The target is Tetratricopeptide TPR_4 from Micrococcales.

Target sequence: MPTRLHKQVGKTKVAAMSQSDVSPENPAQLAEASVRRAVDALQQGAGQYDGSAVEAMKQARAFFNSQNLYAQAATCAMNLGDHFWKKEDITRANDYYEAARNEFALADLDRQTADATMNLAMVLWKEGDLGRARTLYLEALNFFTSQSLDHDMASVKVSLGGVHESAGEHDLALAAYRDALAYYEKHDNAKRVDQCRAGIGRVLLYDDKFDDAEPYFTAASTGFKDREETKQYGDCLVALADIYHAQGRNDDARRTFEEARRVFAIK

Starting nanobody, numbered sequentially along the chain: EVQLVESGGGLVQAGGSLGLSCSASGLTFSYYAYGWYRQAPGKQREFVARIFRGGFTDYADTVKGRFTISRDNAKNTVYLQMNSLKPEDTAVYYCSSNLYGMPDYWGQGTLVTVSS

This is the structural model for those sequences.
Amino acid sequence: MPTRLHKQVGKTKVAAMSQSDVSPENPAQLAEASVRRAVDALQQGAGQYDGSAVEAMKQARAFFNSQNLYAQAATCAMNLGDHFWKKEDITRANDYYEAARNEFALADLDRQTADATMNLAMVLWKEGDLGRARTLYLEALNFFTSQSLDHDMASVKVSLGGVHESAGEHDLALAAYRDALAYYEKHDNAKRVDQCRAGIGRVLLYDDKFDDAEPYFTAASTGFKDREETKQYGDCLVALADIYHAQGRNDDARRTFEEARRVFAIK
Amino acid sequence: EVQLVESGGGLVQAGGSLGLSCSASGLTFSYYAYGWYRQAPGKQREFVARIFRGGFTDYADTVKGRFTISRDNAKNTVYLQMNSLKPEDTAVYYCSSNLYGMPDYWGQGTLVTVSS
Repeated sequence: MPTRLHKQVGKTKVAAMSQSDVSPENPAQLAEASVRRAVDALQQGAGQYDGSAVEAMKQARAFFNSQNLYAQAATCAMNLGDHFWKKEDITRANDYYEAARNEFALADLDRQTADATMNLAMVLWKEGDLGRARTLYLEALNFFTSQSLDHDMASVKVSLGGVHESAGEHDLALAAYRDALAYYEKHDNAKRVDQCRAGIGRVLLYDDKFDDAEPYFTAASTGFKDREETKQYGDCLVALADIYHAQGRNDDARRTFEEARRVFAIK
Repeated sequence: EVQLVESGGGLVQAGGSLGLSCSASGLTFSYYAYGWYRQAPGKQREFVARIFRGGFTDYADTVKGRFTISRDNAKNTVYLQMNSLKPEDTAVYYCSSNLYGMPDYWGQGTLVTVSS
């Protein structure tokens, strides 16, 4: 879905609507000004906007909905969701991602509906609504499976693994992480490989499979350290310290935990 | 639905003690690390103490020797025992759950006021 308003229509409509009026109370001129401001902000593509751009997007979205231009309305809603997500305003991110999902669906844009569904699921997971998050991730997975979109399937499986893990559904979490790992290993995505490894390691660690968990954390920690992903590295070190302690390797456990403590102190 | 609820806050005189609790629901409690953070009026939230899955603990330098974090996995509860309280310990205390790769979850906080 293009993030831009109608390229031809936007040029013509914006030019035709803006030239003759100075009154801010003219609804057609306010809608045109809001659309022009929203288009400018979206073209810069940052997903973070100042207050005037945010208001312009809200007004443009309202105008697009009034004209049954649901794809354009949904694009505004999706970008507003991204903005509030980055500002950690989870409630507004939820509202706008749900609106984007509904508006893309009204536009019959199935791919964009799935993308908004993924974003909404992410926000619900952050809010602790594990049941709804799982349902929406499964809906997105069903769509990507029906389209044979293997990359997107793997991405969803990482998220599903996390939601299943949060819910204590260990077998489902492990299966999802292993499927995603196989895909990312084949496609040389080292960051996603290490994320999957850490997930598998955690599930095995929770099941007291210490010897089986250790190589996953060792490999993941090396990658996180090399990429300077400090929080992820520290978490792996704590897991390794727990494993070493359970194995009776007390000197290794103490040394590893002291390194994790130093890593977390940089926060 | 994931929910963390703090309790045990209140008014206490300097040199006194207070115990905080954090009840967690909607999580597999034993899998998470838990932490206490505090925020005094007009200041940024700061780390106080953390307890990891395996029982390792970590403390801010300002509370070492005075505060003790513990967990009871059977009761899904994290505790912060605060001894030798000082007026500068006055803050809203927040419980958080942490697991890498997962969202952090936060309670709404409990107020601790230490009078001189």

All structures here are modelled, and each effect on binding is a computational judgment of the modelled interface, not a measurement.

Trial 1. If you make R53L, F56I and T57K in the binder's CDR2, predicted binding goes down sharply. In the parent, R53 forms a salt bridge with target D208 and a hydrogen bond to the L205 backbone, F56 rests against target A241 and F257, and the T57 backbone bonds to target R261. Leucine cannot replace R53's polar contacts, but the variant has no reliable pose, so the cause stays open.

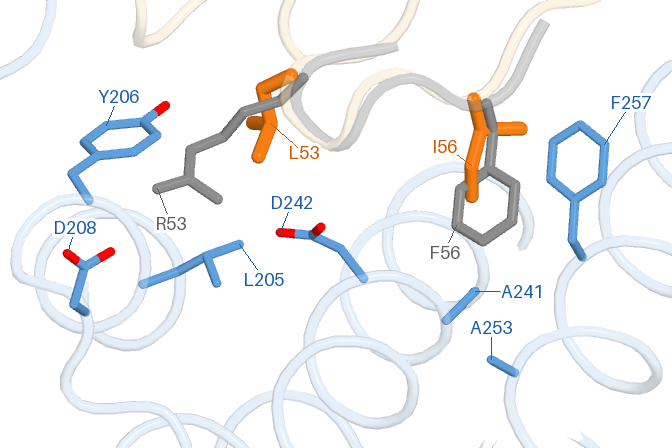
F56I and R53L near target L205, D208 and F257, with old side chains gray, new ones orange and target residues blue. Here and below, any dashes link polar atoms that lie close in one sampled model; only those that persist from model to model count as bonds in the text.

Trial 2. The interface after R50D in CDR2 and G101N and Y105L in CDR3 is predicted to be far less stable. Of the three parent residues, only Y105 makes substantial contact, bonding to the backbone of target W125 and lying against K126 and G128. The model cannot place this variant with confidence, so no single substitution can be blamed.

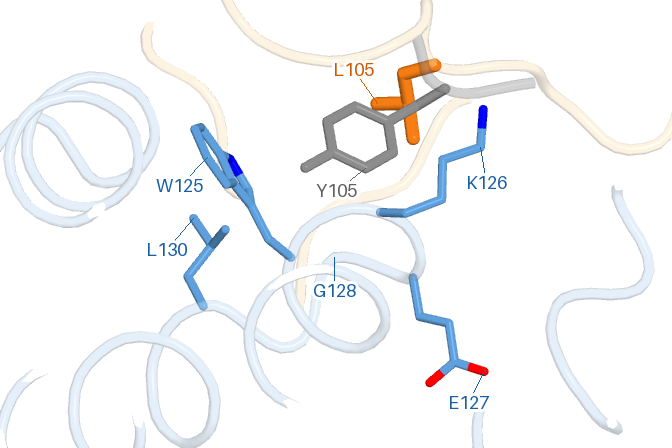
Y105L near target W125, K126 and G128.

Trial 3. With F56Y, M102S and Y105A in place, the binder is predicted to underperform the parent. Y56 keeps target F257 but loses A241. M102 lies against target W125, G162, E165 and S166, whereas the small S102 and A105 hold no lasting contact. The pose shifts, and framework V2 leaves target G128 and L130. Trimming two large CDR3 side chains plausibly loosens this side of the interface.

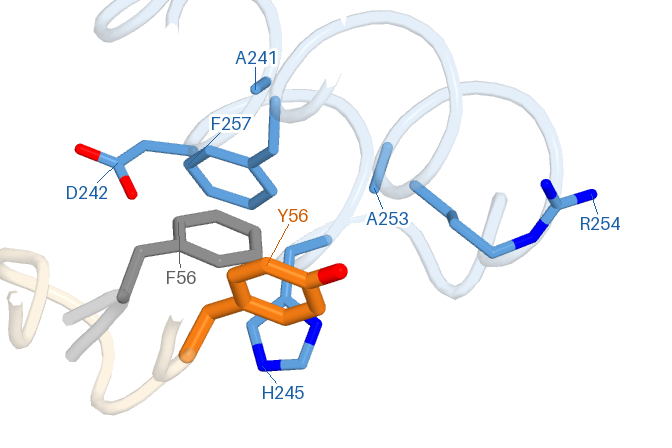
F56Y near target A241, R254 and F257.

Trial 4. For the binder carrying T28H and Y31W in CDR1, plus Y105F, predicted association is on par with the parent. Position 28 contributes little either way. W31 keeps target H170 and Y206 and adds G168, while F105 still meets target W125 and G128. Both lose a hydrogen bond, so the two tyrosine hydroxyls appear dispensable. The starting design remains the parent.

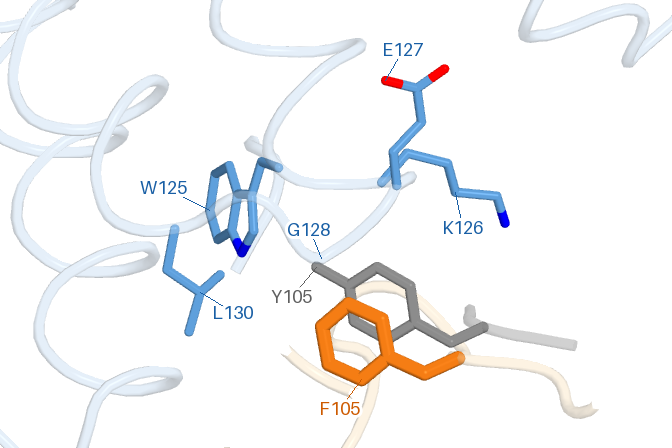
Y105F near target W125 and G128.

Trial 5. Checked in silico, F52Y in CDR2 looks like an upgrade. Both rings sit against target V238 and F257, and the hydroxyl shows no new bond. Elsewhere, binder F56 gains target H245, while the V2 contact with target L130 and the T57 bond to target R261 disappear. These contacts do not clearly explain the gain. Y52 is carried forward.

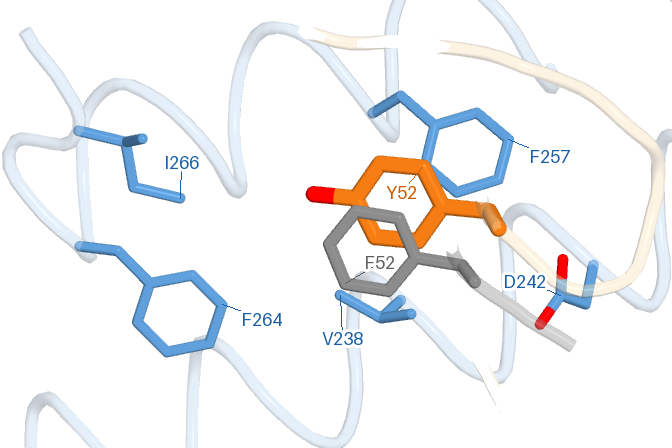
F52Y near target V238 and F257.

Trial 6. The takeaway for G54K in CDR2 with L99F and D104E in CDR3 is that predicted binding deteriorates. K54 gains a salt bridge to target D208 but loses the glycine's backbone bond to H245. F99 adds target R202 to the existing Y206 contact, and position 104 only grazes target K126 in either form. The loop may need glycine's compactness or flexibility at 54, though that substitution is not isolated.

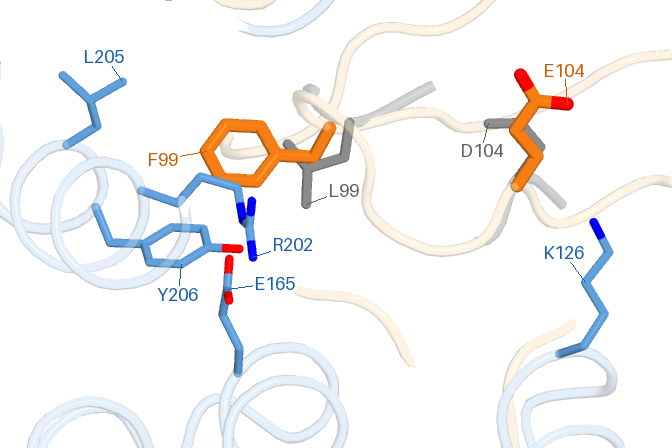
L99F and D104E near target K126, R202 and Y206.

Trial 7. If you make Y31K, L99F and M102R, predicted binding goes up sharply. K31 gives up target H170 but stays against Y206, bonds to its backbone and forms a salt bridge with D208, a good match for lysine's long stem and charged tip. F99 again spans target R202 and Y206. R102 retains methionine's contacts with target W125, E165 and R202, despite sharing R202's charge. Binder T28 gains a hydrogen bond to target Y206. All three substitutions enter the parent.

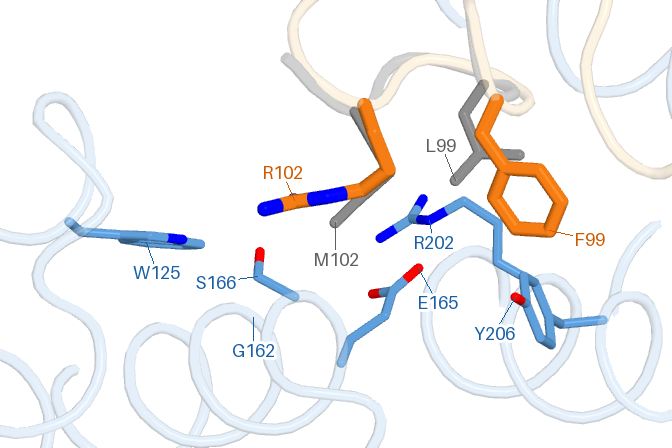
M102R and L99F near target W125, E165, R202 and Y206.

Trial 8. The interface after R53L, F56T and Y100L is predicted to be much less stable. In the parent, CDR3's Y100 nestles among target R202, L205, V238, A239 and D242, hydrogen bonding to the last. R53 pairs with target D208, and F56 covers target H245, A253, R254 and F257. No dependable pose emerges, plausibly because a salt bridge and two well-seated rings are removed at once.

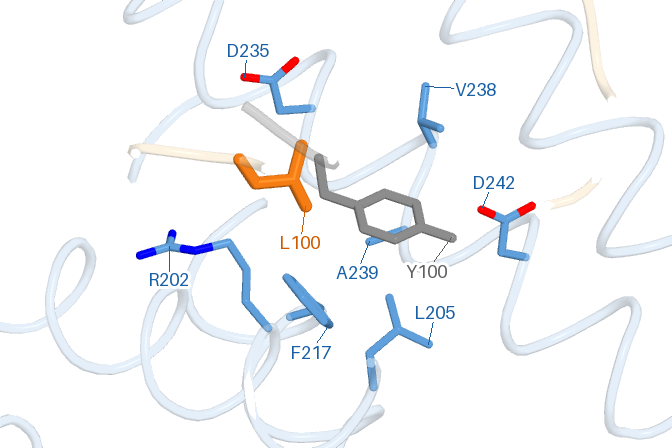
Y100L near target R202, L205, V238 and D242.

Trial 9. With G101L in place, the binder matches the parent in the prediction. Glycine only brushes target K231 and D235, whereas leucine reaches F224, Q232 and D235. Binder R102 also gains a salt bridge with target E165, while F56 loses target A253. There is room for a side chain here, but the added contacts bring no evident benefit, and G101 stays.

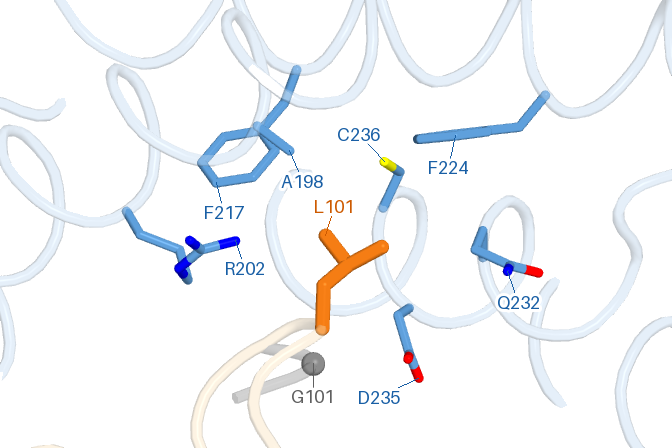
G101L near target F224, Q232 and D235.

Trial 10. For the binder carrying K31F, Y52V and R102H, predicted association is strongly disfavored relative to the parent. F31 still touches target Y206 but cannot form lysine's hydrogen bond or salt bridge. V52 keeps target V238 and loses F257. H102 gains hydrogen bonds to target E165 and S166, but the pose shifts and binder Y100 loses contact with target L205 and D242. The losses at 31 and 52 probably outweigh the new bonds.

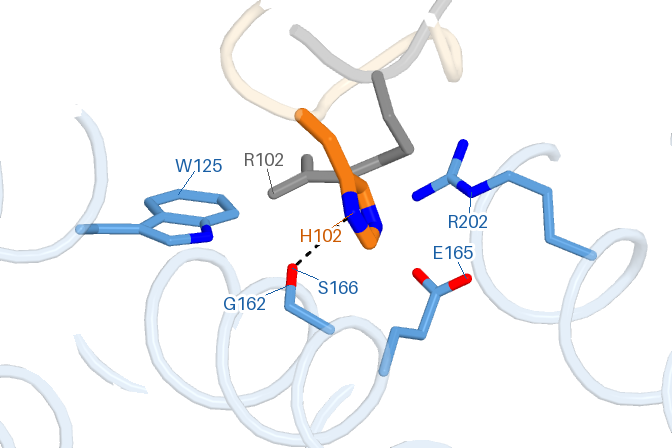
R102H near target W125, E165 and S166.

Trial 11. Checked in silico, the combination of A33S, D58L and N98G looks like an upgrade. Positions 33 in CDR1 and 98 in CDR3 make no stable target contact before or after. In CDR2, L58 trades aspartate's salt bridge with target R261 for packing against F257, R261 and F264. Binder Y32 also gains target Y206. Covering two phenylalanines with a nonpolar side chain is a plausible source of the gain, though the other substitutions may reshape the loops. All three are kept.

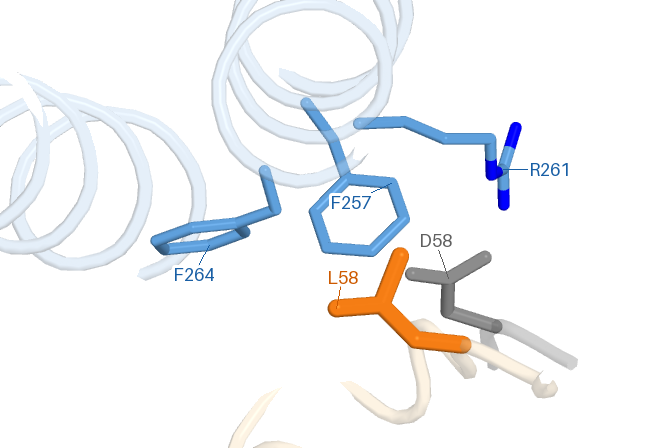
D58L near target F257, R261 and F264.

Trial 12. The takeaway for the reversion F99L is that predicted binding holds steady. Leucine keeps target Y206 and loses R202, so the ring's extra reach seems to matter little. This suggests that the gain in trial 7 owes more to position 31 or 102. The parent retains F99.

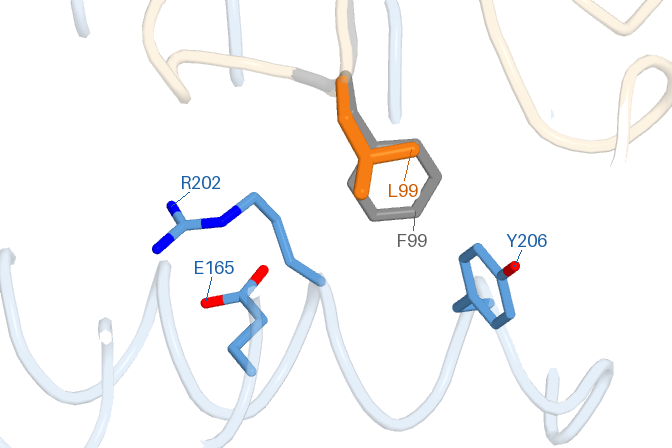
F99L near target R202 and Y206.

Trial 13. If you make K31Q, R53L and F56L, predicted binding goes down steeply. Both binder salt bridges to target D208 vanish. In a shifted pose, Q31 bonds to target H170, L53 lies against target Y206, and the backbones of L53 and L56 bond to target D242. L56 keeps target A241 and F257 but loses A253. Leaving D208 without either positive partner is a likely cost, although R53L is never tested apart from loss of the ring at 56.

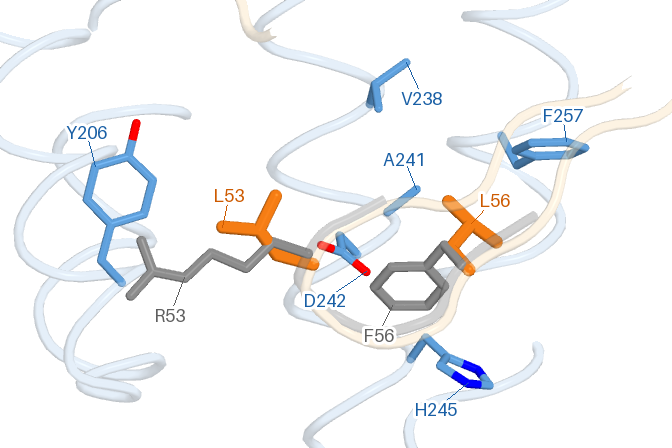
F56L and R53L near target Y206, D242 and F257, with the old binder laid onto the new pose.

Trial 14. The interface after T28N, F56Y and R102L is predicted to be about as stable as before. N28 loses threonine's hydrogen bond to target Y206. Y56 keeps target A253 and F257, exchanging A241 for R254, whose backbone it bonds to. L102 holds target E165 and R202 without the like-charge clash, and loses W125. Unless these effects cancel, 56 accepts either ring and 102 needs no charge. The parent is unchanged.

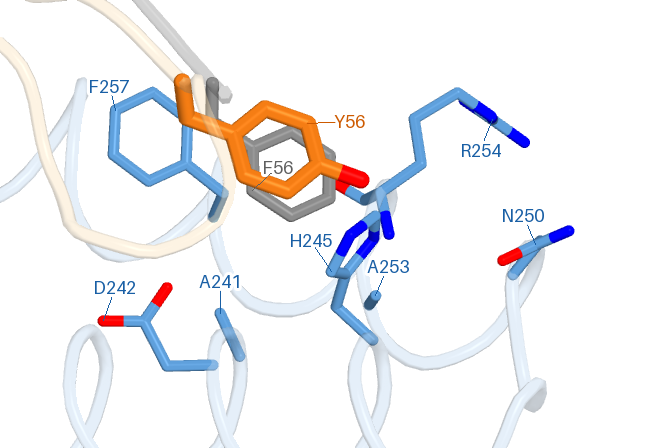
F56Y near target A253, R254 and F257.

Trial 15. With Y32G, G54A and L58Y in place, the binder is predicted to underperform the parent. G32 has no side chain to meet target Y206. A54 retains the backbone bond to target D242 and adds packing against D242 and H245. Y58 bonds to the backbone of target F264 but loses F257. Lost packing at 32 and 58 could explain the decline, as could restricting the loop at 54.

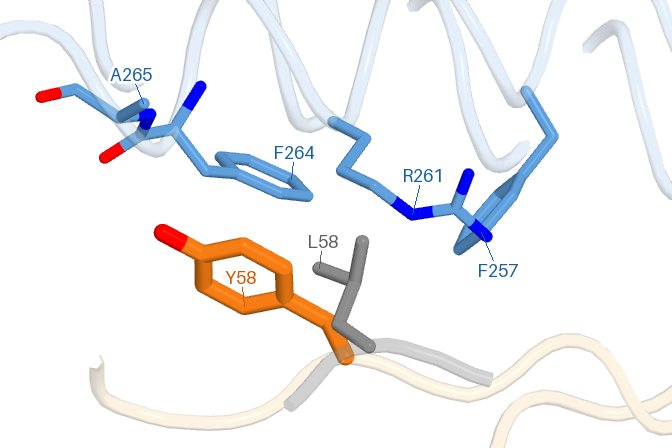
L58Y near target F257, R261 and F264.

The best design comes from trial 11 and carries Y31K, A33S, F52Y, D58L, N98G, L99F and M102R. Its modelled interface is confident, and it is predicted to bind far better than the start.

Final sequence: EVQLVESGGGLVQAGGSLGLSCSASGLTFSKYSYGWYRQAPGKQREFVARIYRGGFTLYADTVKGRFTISRDNAKNTVYLQMNSLKPEDTAVYYCSSGFYGRPDYWGQGTLVTVSS

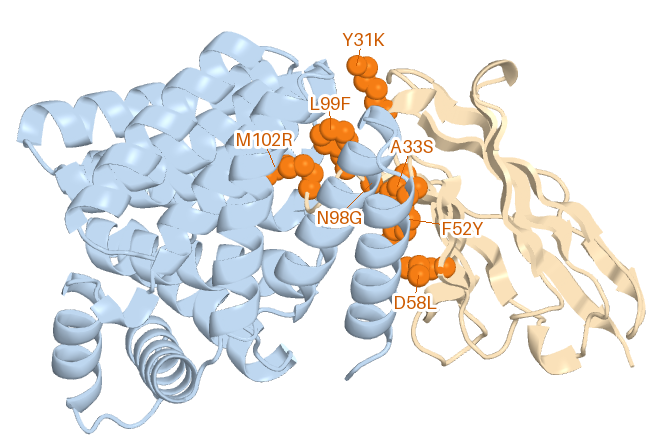
The final complex, with the target pale blue, the binder pale orange and side chains that differ from the start as orange spheres.

The predictions favor positive binder side chains at 31 and 53 beside target D208, with K31 and Y32 against target Y206. They favor covering target F257 and its neighbors with tyrosine at 52, an aromatic ring at 56 and leucine at 58. Binder Y100 is worth preserving for its packing and its hydrogen bond to target D242. There is more freedom in the rest of CDR3, where 99 takes leucine or phenylalanine, 101 takes glycine or leucine, and 102 appears to accept a sizeable side chain, charged or not.

The predictions disfavor removing the charges near target D208, shrinking the binder's contacting rings and replacing G54, although each warning rests on combined substitutions. Extra contacts alone are no assurance of stronger predicted binding.